Notebook on a Minibinder for a Bacterial Thioesterase-Domain Protein

The target is a thioesterase domain-containing protein from bacteria, and the chain used here may be one domain of it. Thioesterases are enzymes that cleave thioester bonds.

Target sequence: MTEPTEAAAGGALPSAFDPAAFMRMTRRYGHGAAVGIRYDAHGADWVQLAFDWKPDLVGEPATGVIASGPILTLMDTATSMAIWAKLDRFIPQATLDLRVDYLRPATPHRTVIGRGQCYRVTRSIAFVRGQAHDGDPADPIAHVVGTFMFLEDRG

The site combines greasy and charged surface. Ala21, Phe22, Arg24, Met25, Thr26, Arg27 and Thr77 of the target lie in helices, while Leu13, Pro14, Ser15, Phe17, Arg28, Tyr29, Phe90, Pro92 and Glu152 lie in loops. Three arginines close together make part of it strongly positive. Both the structures and the binding effects described here were predicted by computer, the effects by scoring modelled interfaces, and nothing was measured.

The binder is a 93-residue helical minibinder.

Starting binder sequence: SLAERMLAGFAEKVIREAQITDPEKQKQIRELMGDLLKEIKKRGLSEKEGVLMVSHFIGAVHFLGFDLLKNMNKEELKEFLEHFLEDYDESQQ

This is the structural model for those sequences.
């Protein structure tokens, strides 16, 4: 027995934000394109993104260690998108504060994976946290906490 | 339609916030939004489907920055829309 009237009666709102679609549509341009950030997975209040190692991202040529900038871009993007996933809609926002603790260098030639989560939203502020790792989430390379400010009323 | 109103409003927002004063560039921005609306109609999208696509388009442009569109020529704007549609369609699979 299906619940066809519940879907119709419940007035299922169209999803206003799809993280996979969003990453596909922005991958060709800007800082994310330069890093090569791609969609990996998401849930109700979190988004996981990844980028592969490449020479352009190296900050320490002797070792092949990735610069901190690509990791910051990854985490700013993942935490930002986690807010829209939680709200299930896009709302213009700006990073108010994003603190990154770099725990260790990323291992050269490994994919970097970052998960951002939005754990609280007020009228004006969204609170996020996350981590990045290079293959083992129990051994992260960075932790992130931060806040975003909404630039328009959430309604 | 709601998608039409969203795109018209967004065109004016881009023009205002990126401080686009060149009438030809203003026209190109408005045409970009009109072209997306034409594609929505061509596909026969429901109101909900159209709003979803438009919301992602608006979100992508906000994320990338309005100066991106301001600095694109007419062919680059057309290519931007084509890439958006291609990538959006792939993501819906």
């Amino acid at each position: 027995m299906t619940e066809p009237t519940e879907a119709a009666a419940g007035g299922a709102l169209p999803s206003a934000f799809d993280p996979a679609a969003f990453m596909r549509m922005t991958r060709r341009y800007g800082h994310g394109a330069a890093v090569g950030i791609r969609y990996d997975a998401h849930g109700a209040d979190w988004v996981q993104l990844a980028f592969d190692w490449k020479p352009d991202l190296v900050g320490e040529p002797a070792t092949g260690v990735i610069a901190s900038g690509p990791i910051l871009t990854l985490m700013d993007t993942a935490t930002s998108m986690a807010i829209w996933a939680k709200l299930d809609r896009f709302i213009p926002q700006a990073t108010l504060d994003l603190r990154v603790d770099y725990l260790r260098p990323a291992t050269p030639h490994r994919t970097v994976i970052g998960r951002g989560q939005c754990y609280r939203v007020t009228r004006s502020i969204a609170f996020v946290r996350g981590q990045a790792h290079d293959g083992d989430p129990a051994d992260p390379i960075a932790h992130v906490v931060g806040t975003f400010m909404f630039l328009e009323d959430r309604g | 339609s709601l998608a039409e109103r969203m795109l018209a409003g967004f065109a004016e927002k881009v023009i205002r916030e990126a401080q686009i004063t060149d009438p030809e560039k203003q026209k190109q921005i408005r045409e970009l939004m009109g072209d997306l609306l034409k594609e929505i109609k061509k596909r026969g999208l429901s109101e909900k489907e159209g709003v979803l696509m438009v919301s992602h388009f608006i979100g992508a442009v906000h994320f990338l920055g309005f100066d991106l569109l301001k600095n694109m020529n007419k062919e680059e704007l057309k290519e931007f829309l084509e890439h958006f549609l291609e990538d959006y369609d792939e993501s819906q699979q």

In its model, helix 3 of the binder laid Phe63 against the target's Phe22, Thr26 and Thr77, and His62 against Phe90 and Pro92. Helix 5 brought acidic Glu86 and Asp87 to the target's arginines. Binder Leu64, Leu68, Met72 and Phe80 gathered around target Tyr29, and Lys13 on helix 1 paired with Glu152. This was the first working design.

The first design carried His56→Ile + Ala60→Thr, both on helix 3 of the binder. His56 had hydrogen-bonded to the backbone of target Asp18 and rested on Met25; Ala60 had only grazed Phe22 and Thr26. The pair ranked worse, so the working design stayed as it was. Ile56 still lay on Met25 but the hydrogen bond was gone, and Thr60 touched no more than alanine had. Isoleucine's side chain cannot hydrogen-bond, which may have contributed, though the two changes were not separated.

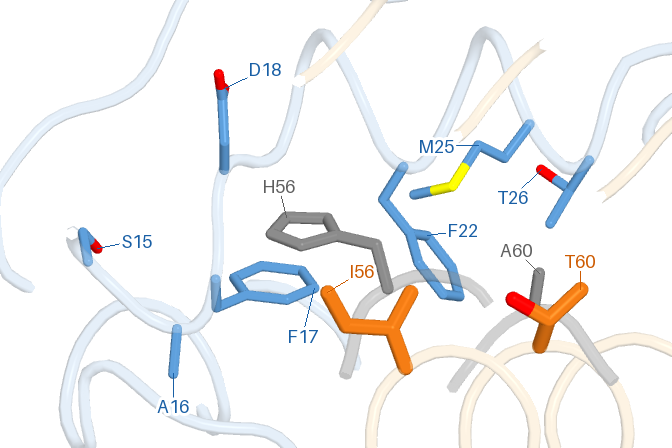
Binder His56→Ile + Ala60→Thr, with the old side chains in gray, the new ones in orange and target residues in blue, including Asp18, Phe22, Met25 and Thr26. Here and below, any dashes link polar atoms that lie close in one sampled model; the description keeps to bonds found in a majority of the models.

On helix 5, the next design combined His83→Leu + Ser91→Tyr. His83 had packed on target Arg28 and hydrogen-bonded to Tyr29, while Ser91 had sat against Ala21. This design is expected to be a weaker binder, and it was set aside. The model gave no dependable placement for either new residue, so their contacts cannot be read. Leucine cannot replace the histidine's hydrogen bond, a possible part of the cause.

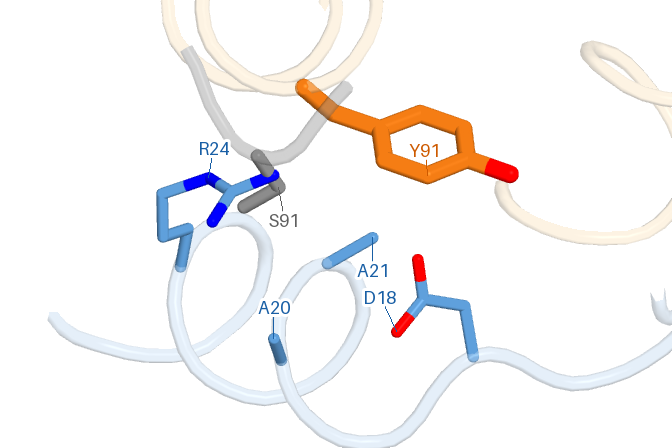
Binder Ser91→Tyr near target Asp18, Ala20, Ala21 and Arg24.

Position 83 changed again in Met72→Ser + His83→Ile. Met72, in a loop of the binder, had packed on target Tyr29, the same residue that His83 hydrogen-bonded. The design ranked worse and was not kept. Ser72 made no lasting contact with the target, and Ile83 held on to Arg28 but not Tyr29. Both changes removed contact with that tyrosine, which probably mattered, but their shares are unknown.

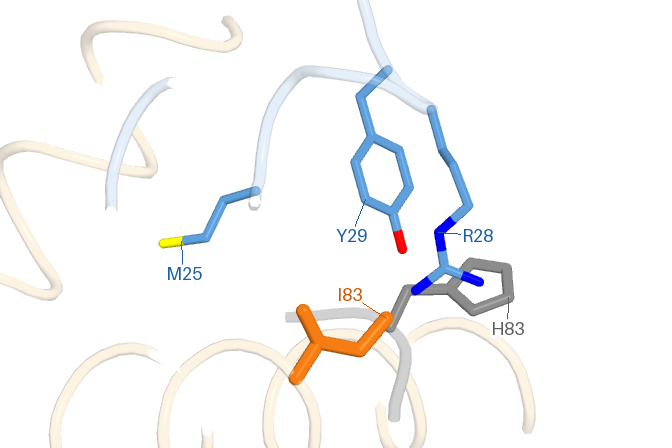
Binder His83→Ile near target Met25, Arg28 and Tyr29.

Next came Lys48→Trp + Asp87→Tyr. Lys48, on helix 3, had no steady contact with the target. Asp87, on helix 5, had formed salt bridges with Arg27 and Arg28 and packed on Arg24 and Met25. The result ranked far worse, and the working design was unchanged. Neither new side chain was placed reliably. Tyrosine carries no negative charge to offer the arginines, a likely contributor, although the tryptophan cannot be cleared.

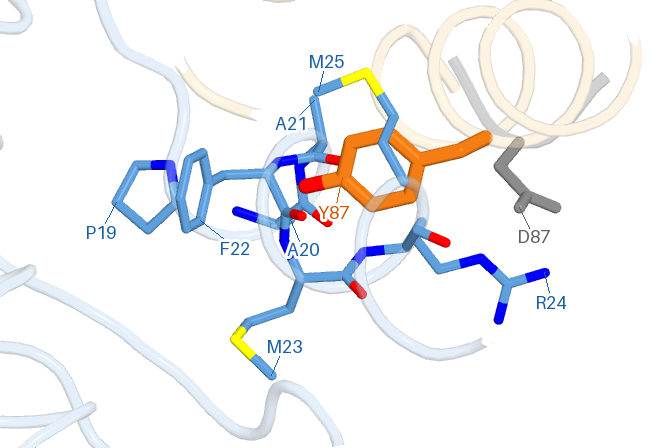
Binder Asp87→Tyr laid onto the earlier design's pose, near target Ala21, Phe22, Arg24 and Met25.

Two small neighbors on helix 3 were then enlarged together: Gly59→Gln + Ala60→Val. Gly59 had barely met target Phe22 and Phe90, and Ala60 barely met Phe22 and Thr26. The design ranked far better, and both changes were carried forward. Gln59 now packed on Phe90, and Val60 on Met25 and Thr26. Elsewhere the binder's Leu52, Phe63 and Leu64 each gave up a contact, with Ala16, Thr77 and Thr26 respectively. The larger side chains probably covered more of the target, but which of them helped more is unknown.

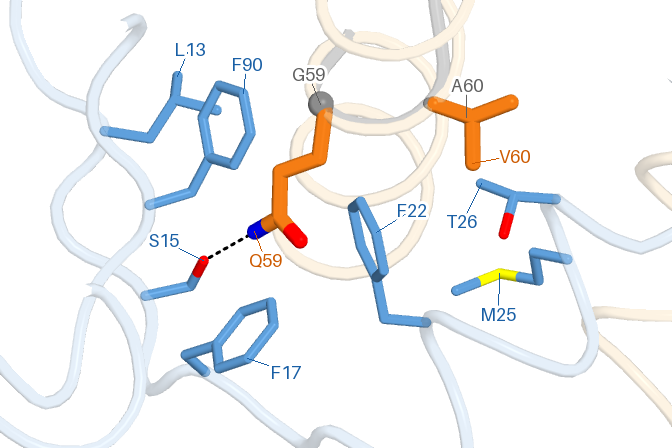
Binder Gly59→Gln + Ala60→Val, with the old binder laid onto the new pose, near target Phe22, Met25, Thr26 and Phe90.

A single change followed on helix 5, Glu90→Leu. The glutamate had packed on target Arg24 and formed a salt bridge with it. Without it, the design is expected to be a weaker binder, and Glu90 was retained. Leu90 still lay against Arg24, and binder Leu52 picked up a contact with Pro14. Packing survived while the charge pairing did not, so the lost charge is the likely reason.

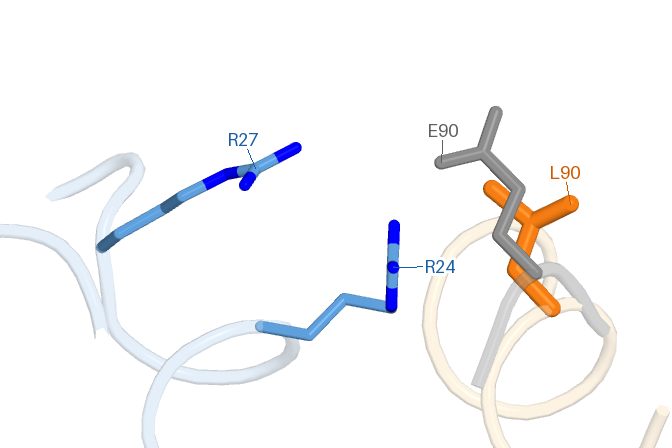
Binder Glu90→Leu near target Arg24 and Arg27.

His56→Ser returned to helix 3. In the working design of that moment, His56 was resting on target Met25. The change ranked better and was carried forward. Ser56 also touched Met25, so the listed contacts do not explain the gain; the smaller side chain may simply fit more easily there.

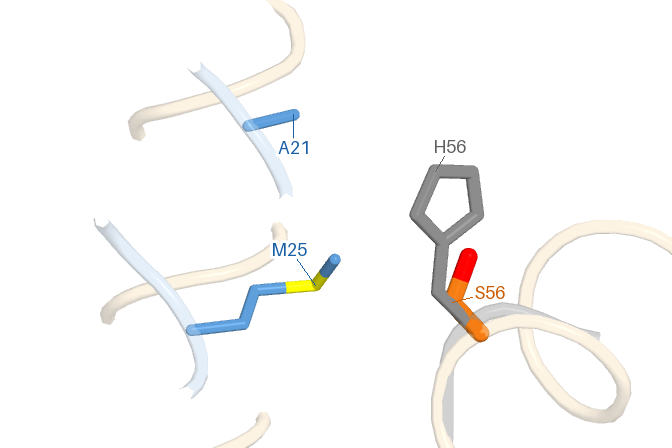
Binder His56→Ser near target Ala21 and Met25.

The following design joined Phe63→Trp on helix 3 + Asp87→Asn on helix 5. Phe63 had packed on target Phe22, Thr26 and Trp84; Asp87 still held its salt bridges with Arg27 and Arg28. The pair ranked far worse, and neither change was kept. Trp63 reached more of the target, adding Thr77 and Ser80, while Asn87 touched only Arg24 and Met25. The binder also shifted, costing Glu86 its salt bridge with Arg28 and Ser56 its contact with Met25. Asparagine is nearly the size of aspartate but neutral, so lost charge is a plausible factor, with the tryptophan's effect unresolved.

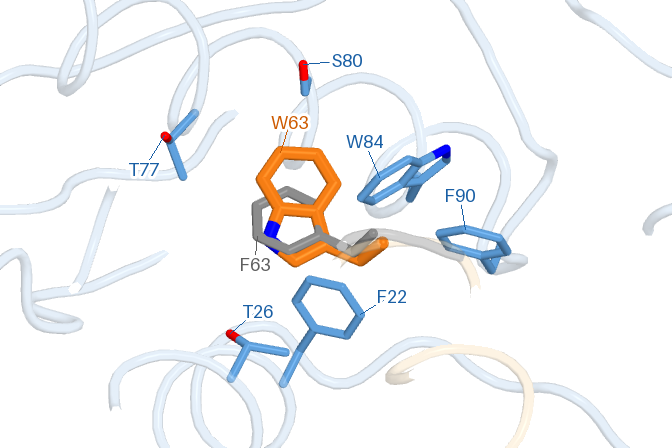
Binder Phe63→Trp near target Phe22, Thr26, Thr77, Ser80 and Trp84.

Val60→Ile tested a slightly longer side chain on helix 3, where Val60 packed on target Met25 and Thr26. It ranked worse, and valine stayed. Ile60 kept both contacts and added Phe22, and binder Leu64 gained Thr26. More contact did not mean a better ranking here, and the contacts do not say why.

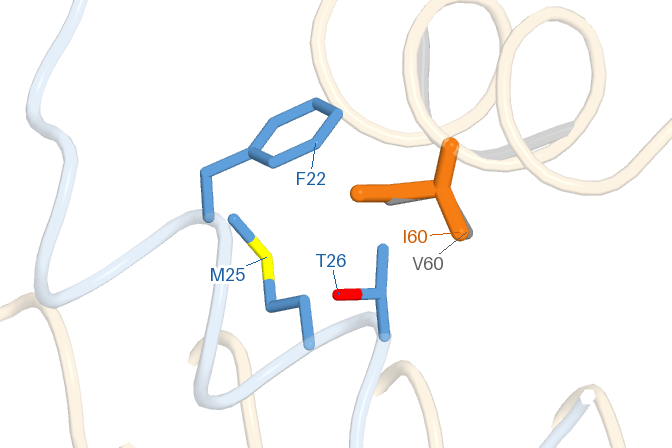
Binder Val60→Ile, with the old binder laid onto the new pose, near target Phe22, Met25 and Thr26.

Asp35→Asn lay on helix 2, where the aspartate made no steady contact with the target. The design is expected to bind about as well as the working design, which was left alone. Asn35 made no steady contact either, in keeping with a position away from the interface.

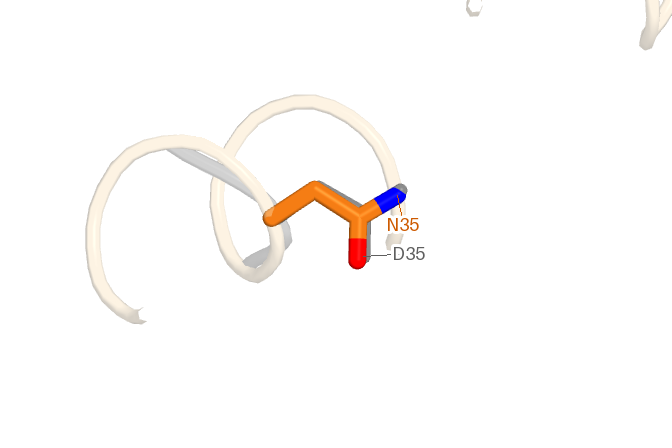
Binder Asp35→Asn, with no target residue close enough to be drawn.

Lys13→Tyr on helix 1 + Asp87→Glu on helix 5 came next. Lys13 had a salt bridge with target Glu152, and Asp87 had its pair with Arg27 and Arg28. Despite keeping an acid at 87, the design ranked far worse and was dropped. Tyr13 scarcely met Glu152. Glu87 bridged to Arg24 instead of the other two arginines, the binder shifted, and Glu86 lost Arg28. Tyrosine cannot replace lysine's positive charge, while glutamate's extra length may have upset the arginine pairing; the two effects remain tangled.

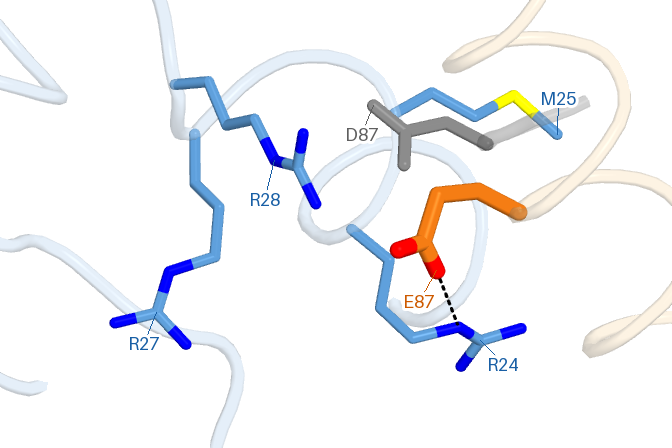
Binder Asp87→Glu near target Arg24, Met25, Arg27 and Arg28.

Glu90→Ser + Ser91→Leu altered adjacent residues on helix 5. Glu90 had its salt bridge with target Arg24, and Ser91 packed on Ala21. The combination ranked worse, so both original residues stayed. Leu91 spread over Ala21, Arg24 and Met25, and Ser90 hydrogen-bonded to Arg24. Asp87 gained a salt bridge with Arg24, while Tyr88 lost Met25. Serine's lack of charge at 90 may have outweighed the added greasy contact, though the pair hides each share.

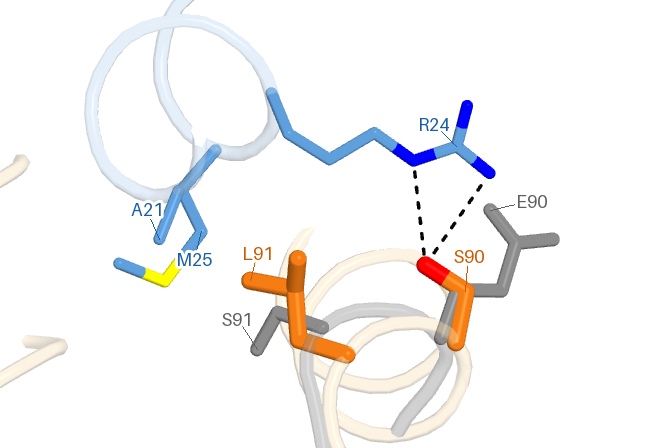
Binder Glu90→Ser + Ser91→Leu, with the old binder laid onto the new pose, near target Ala21, Arg24 and Met25.

In Leu64→Val + Glu90→Arg, the leucine on helix 3 had packed on target Tyr29 and the glutamate had paired with Arg24. This too is expected to be a weaker binder, and the working design stood. Val64 kept Tyr29, but Arg90 hardly met Arg24, and binder Leu68 and Met72 both lost Tyr29. Placing a positive charge near an arginine probably hurt, with an unknown share from the valine.

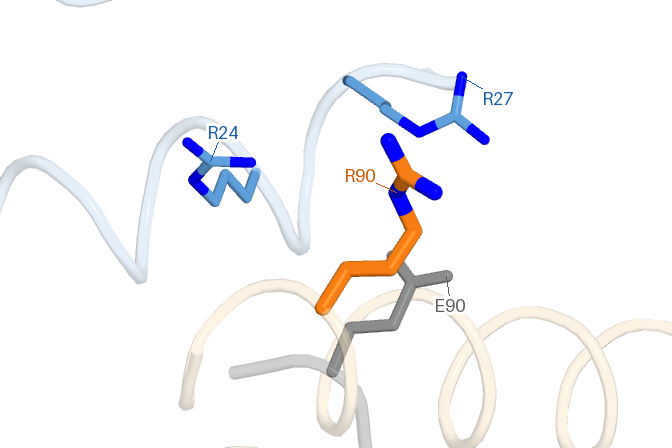
Binder Glu90→Arg near target Arg24 and Arg27.

Leu2→Arg sat near the start of helix 1, where the leucine had no steady contact with the target. It ranked about the same and was not adopted. Arg2 only brushed Leu13, too little to suggest a real role.

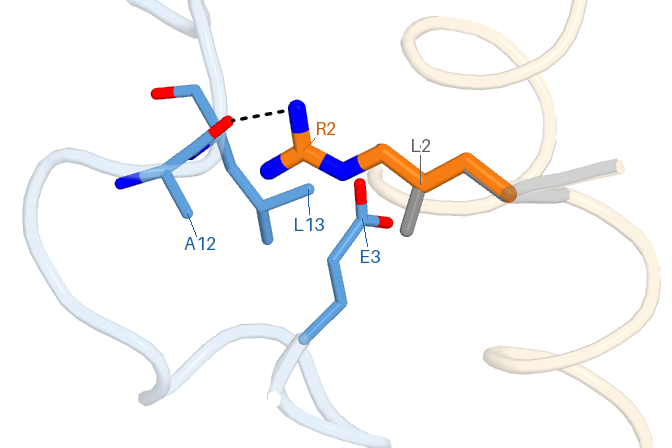
Binder Leu2→Arg, with the old binder laid onto the new pose, near target Glu3, Ala12 and Leu13.

Leu52→Asp on helix 3 + Glu79→Gln on helix 5 followed. Leu52 had no steady contact in the working design, and Glu79 barely touched target Tyr29. The pair ranked better, and both changes were carried forward. Asp52 hydrogen-bonded to Ser15, while Gln79 touched Tyr29 as lightly as before. Binder Met6 gained Pro14, and Ser55 gained Leu13 and a hydrogen bond to Ser15. A polar side chain suits the serine, so Asp52 may have helped, but the glutamine was never tested apart from it.

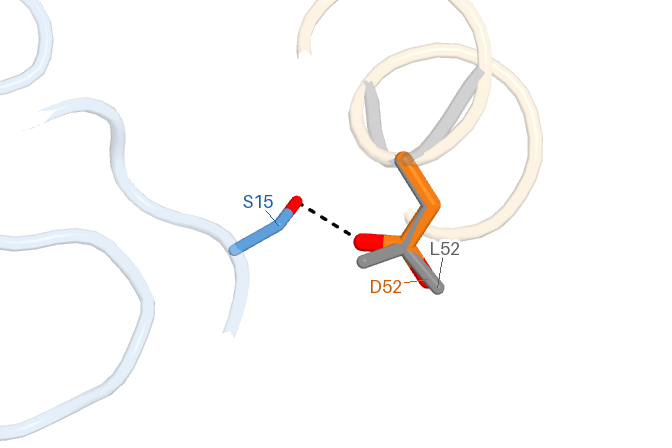
Binder Leu52→Asp, with the old binder laid onto the new pose, near target Ser15.

Val60→Tyr put an aromatic ring on helix 3 in place of the valine that packed on target Met25 and Thr26. It ranked far worse, and valine remained. Tyr60 touched the same two residues, but Met6 lost Pro14 and Ser55 lost Leu13 and Ser15. The ring is probably too bulky for this spot.

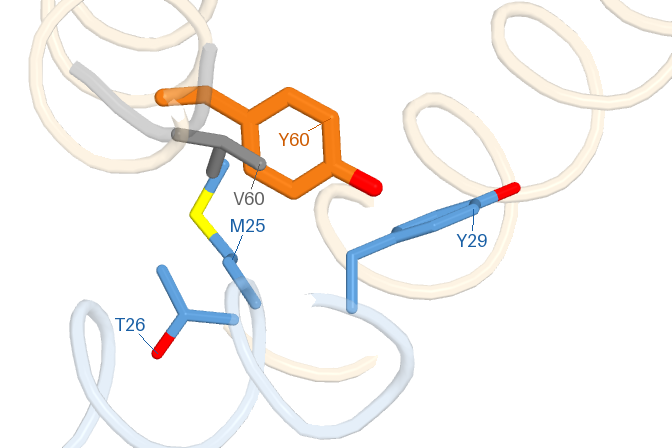
Binder Val60→Tyr near target Met25, Thr26 and Tyr29.

Leu64→Gly + Asp87→Ser removed side-chain bulk from helix 3 and charge from helix 5. Leu64 had packed on target Tyr29, and Asp87 had bridged Arg27 and Arg28 while packing on Arg24, Met25 and Arg28. The design ranked far worse and was not kept. Neither new residue was placed dependably. Glycine has no side chain to pack and serine no charge to pair, so either loss could have contributed.

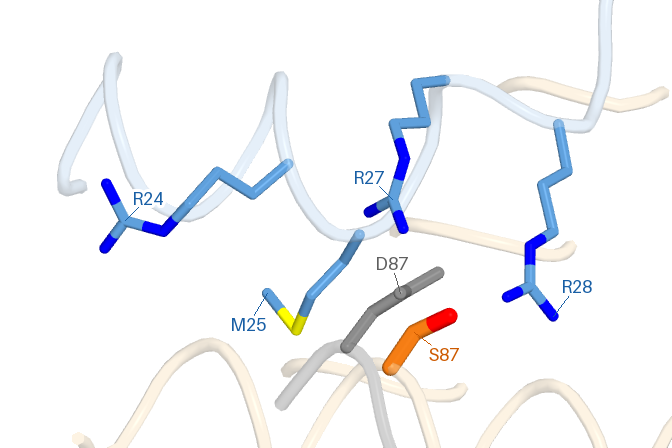
Binder Asp87→Ser near target Arg24, Met25, Arg27 and Arg28.

The best design overall was therefore the working design with Leu52→Asp, His56→Ser, Gly59→Gln, Ala60→Val and Glu79→Gln. It ranked far better than the start, with a confidently modelled interface.

Final binder sequence: SLAERMLAGFAEKVIREAQITDPEKQKQIRELMGDLLKEIKKRGLSEKEGVDMVSSFIQVVHFLGFDLLKNMNKEELKQFLEHFLEDYDESQQ

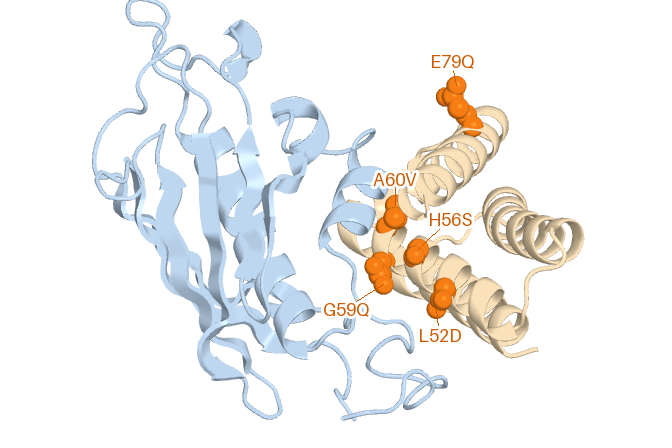
The whole final complex, with the target in pale blue, the binder in pale orange and the side chains that differ from the start as orange spheres.

For this target, the predictions favor a binder that sets acids against the arginines and fits modest side chains along helix 3. Glu90 has the clearest support: leucine alone ranked worse, and serine and arginine did so in pairs. At Asp87, tyrosine, asparagine, glutamate and serine all came in designs that ranked far worse, always with a second change, so aspartate looks important but was never isolated. Position 60 favors valine; isoleucine and tyrosine each ranked worse alone, tyrosine by far. Position 56 favors serine over histidine. Gln59 and Asp52 are promising, but each arrived with a partner. Around target Tyr29, keeping Leu64, Met72 and His83 is the cautious choice, as is keeping Lys13 opposite Glu152, since the designs that changed them fell in rank with other changes present. What the predictions advise against is neutral or positive side chains at 90, and bulk beyond valine at 60, even when it adds contacts.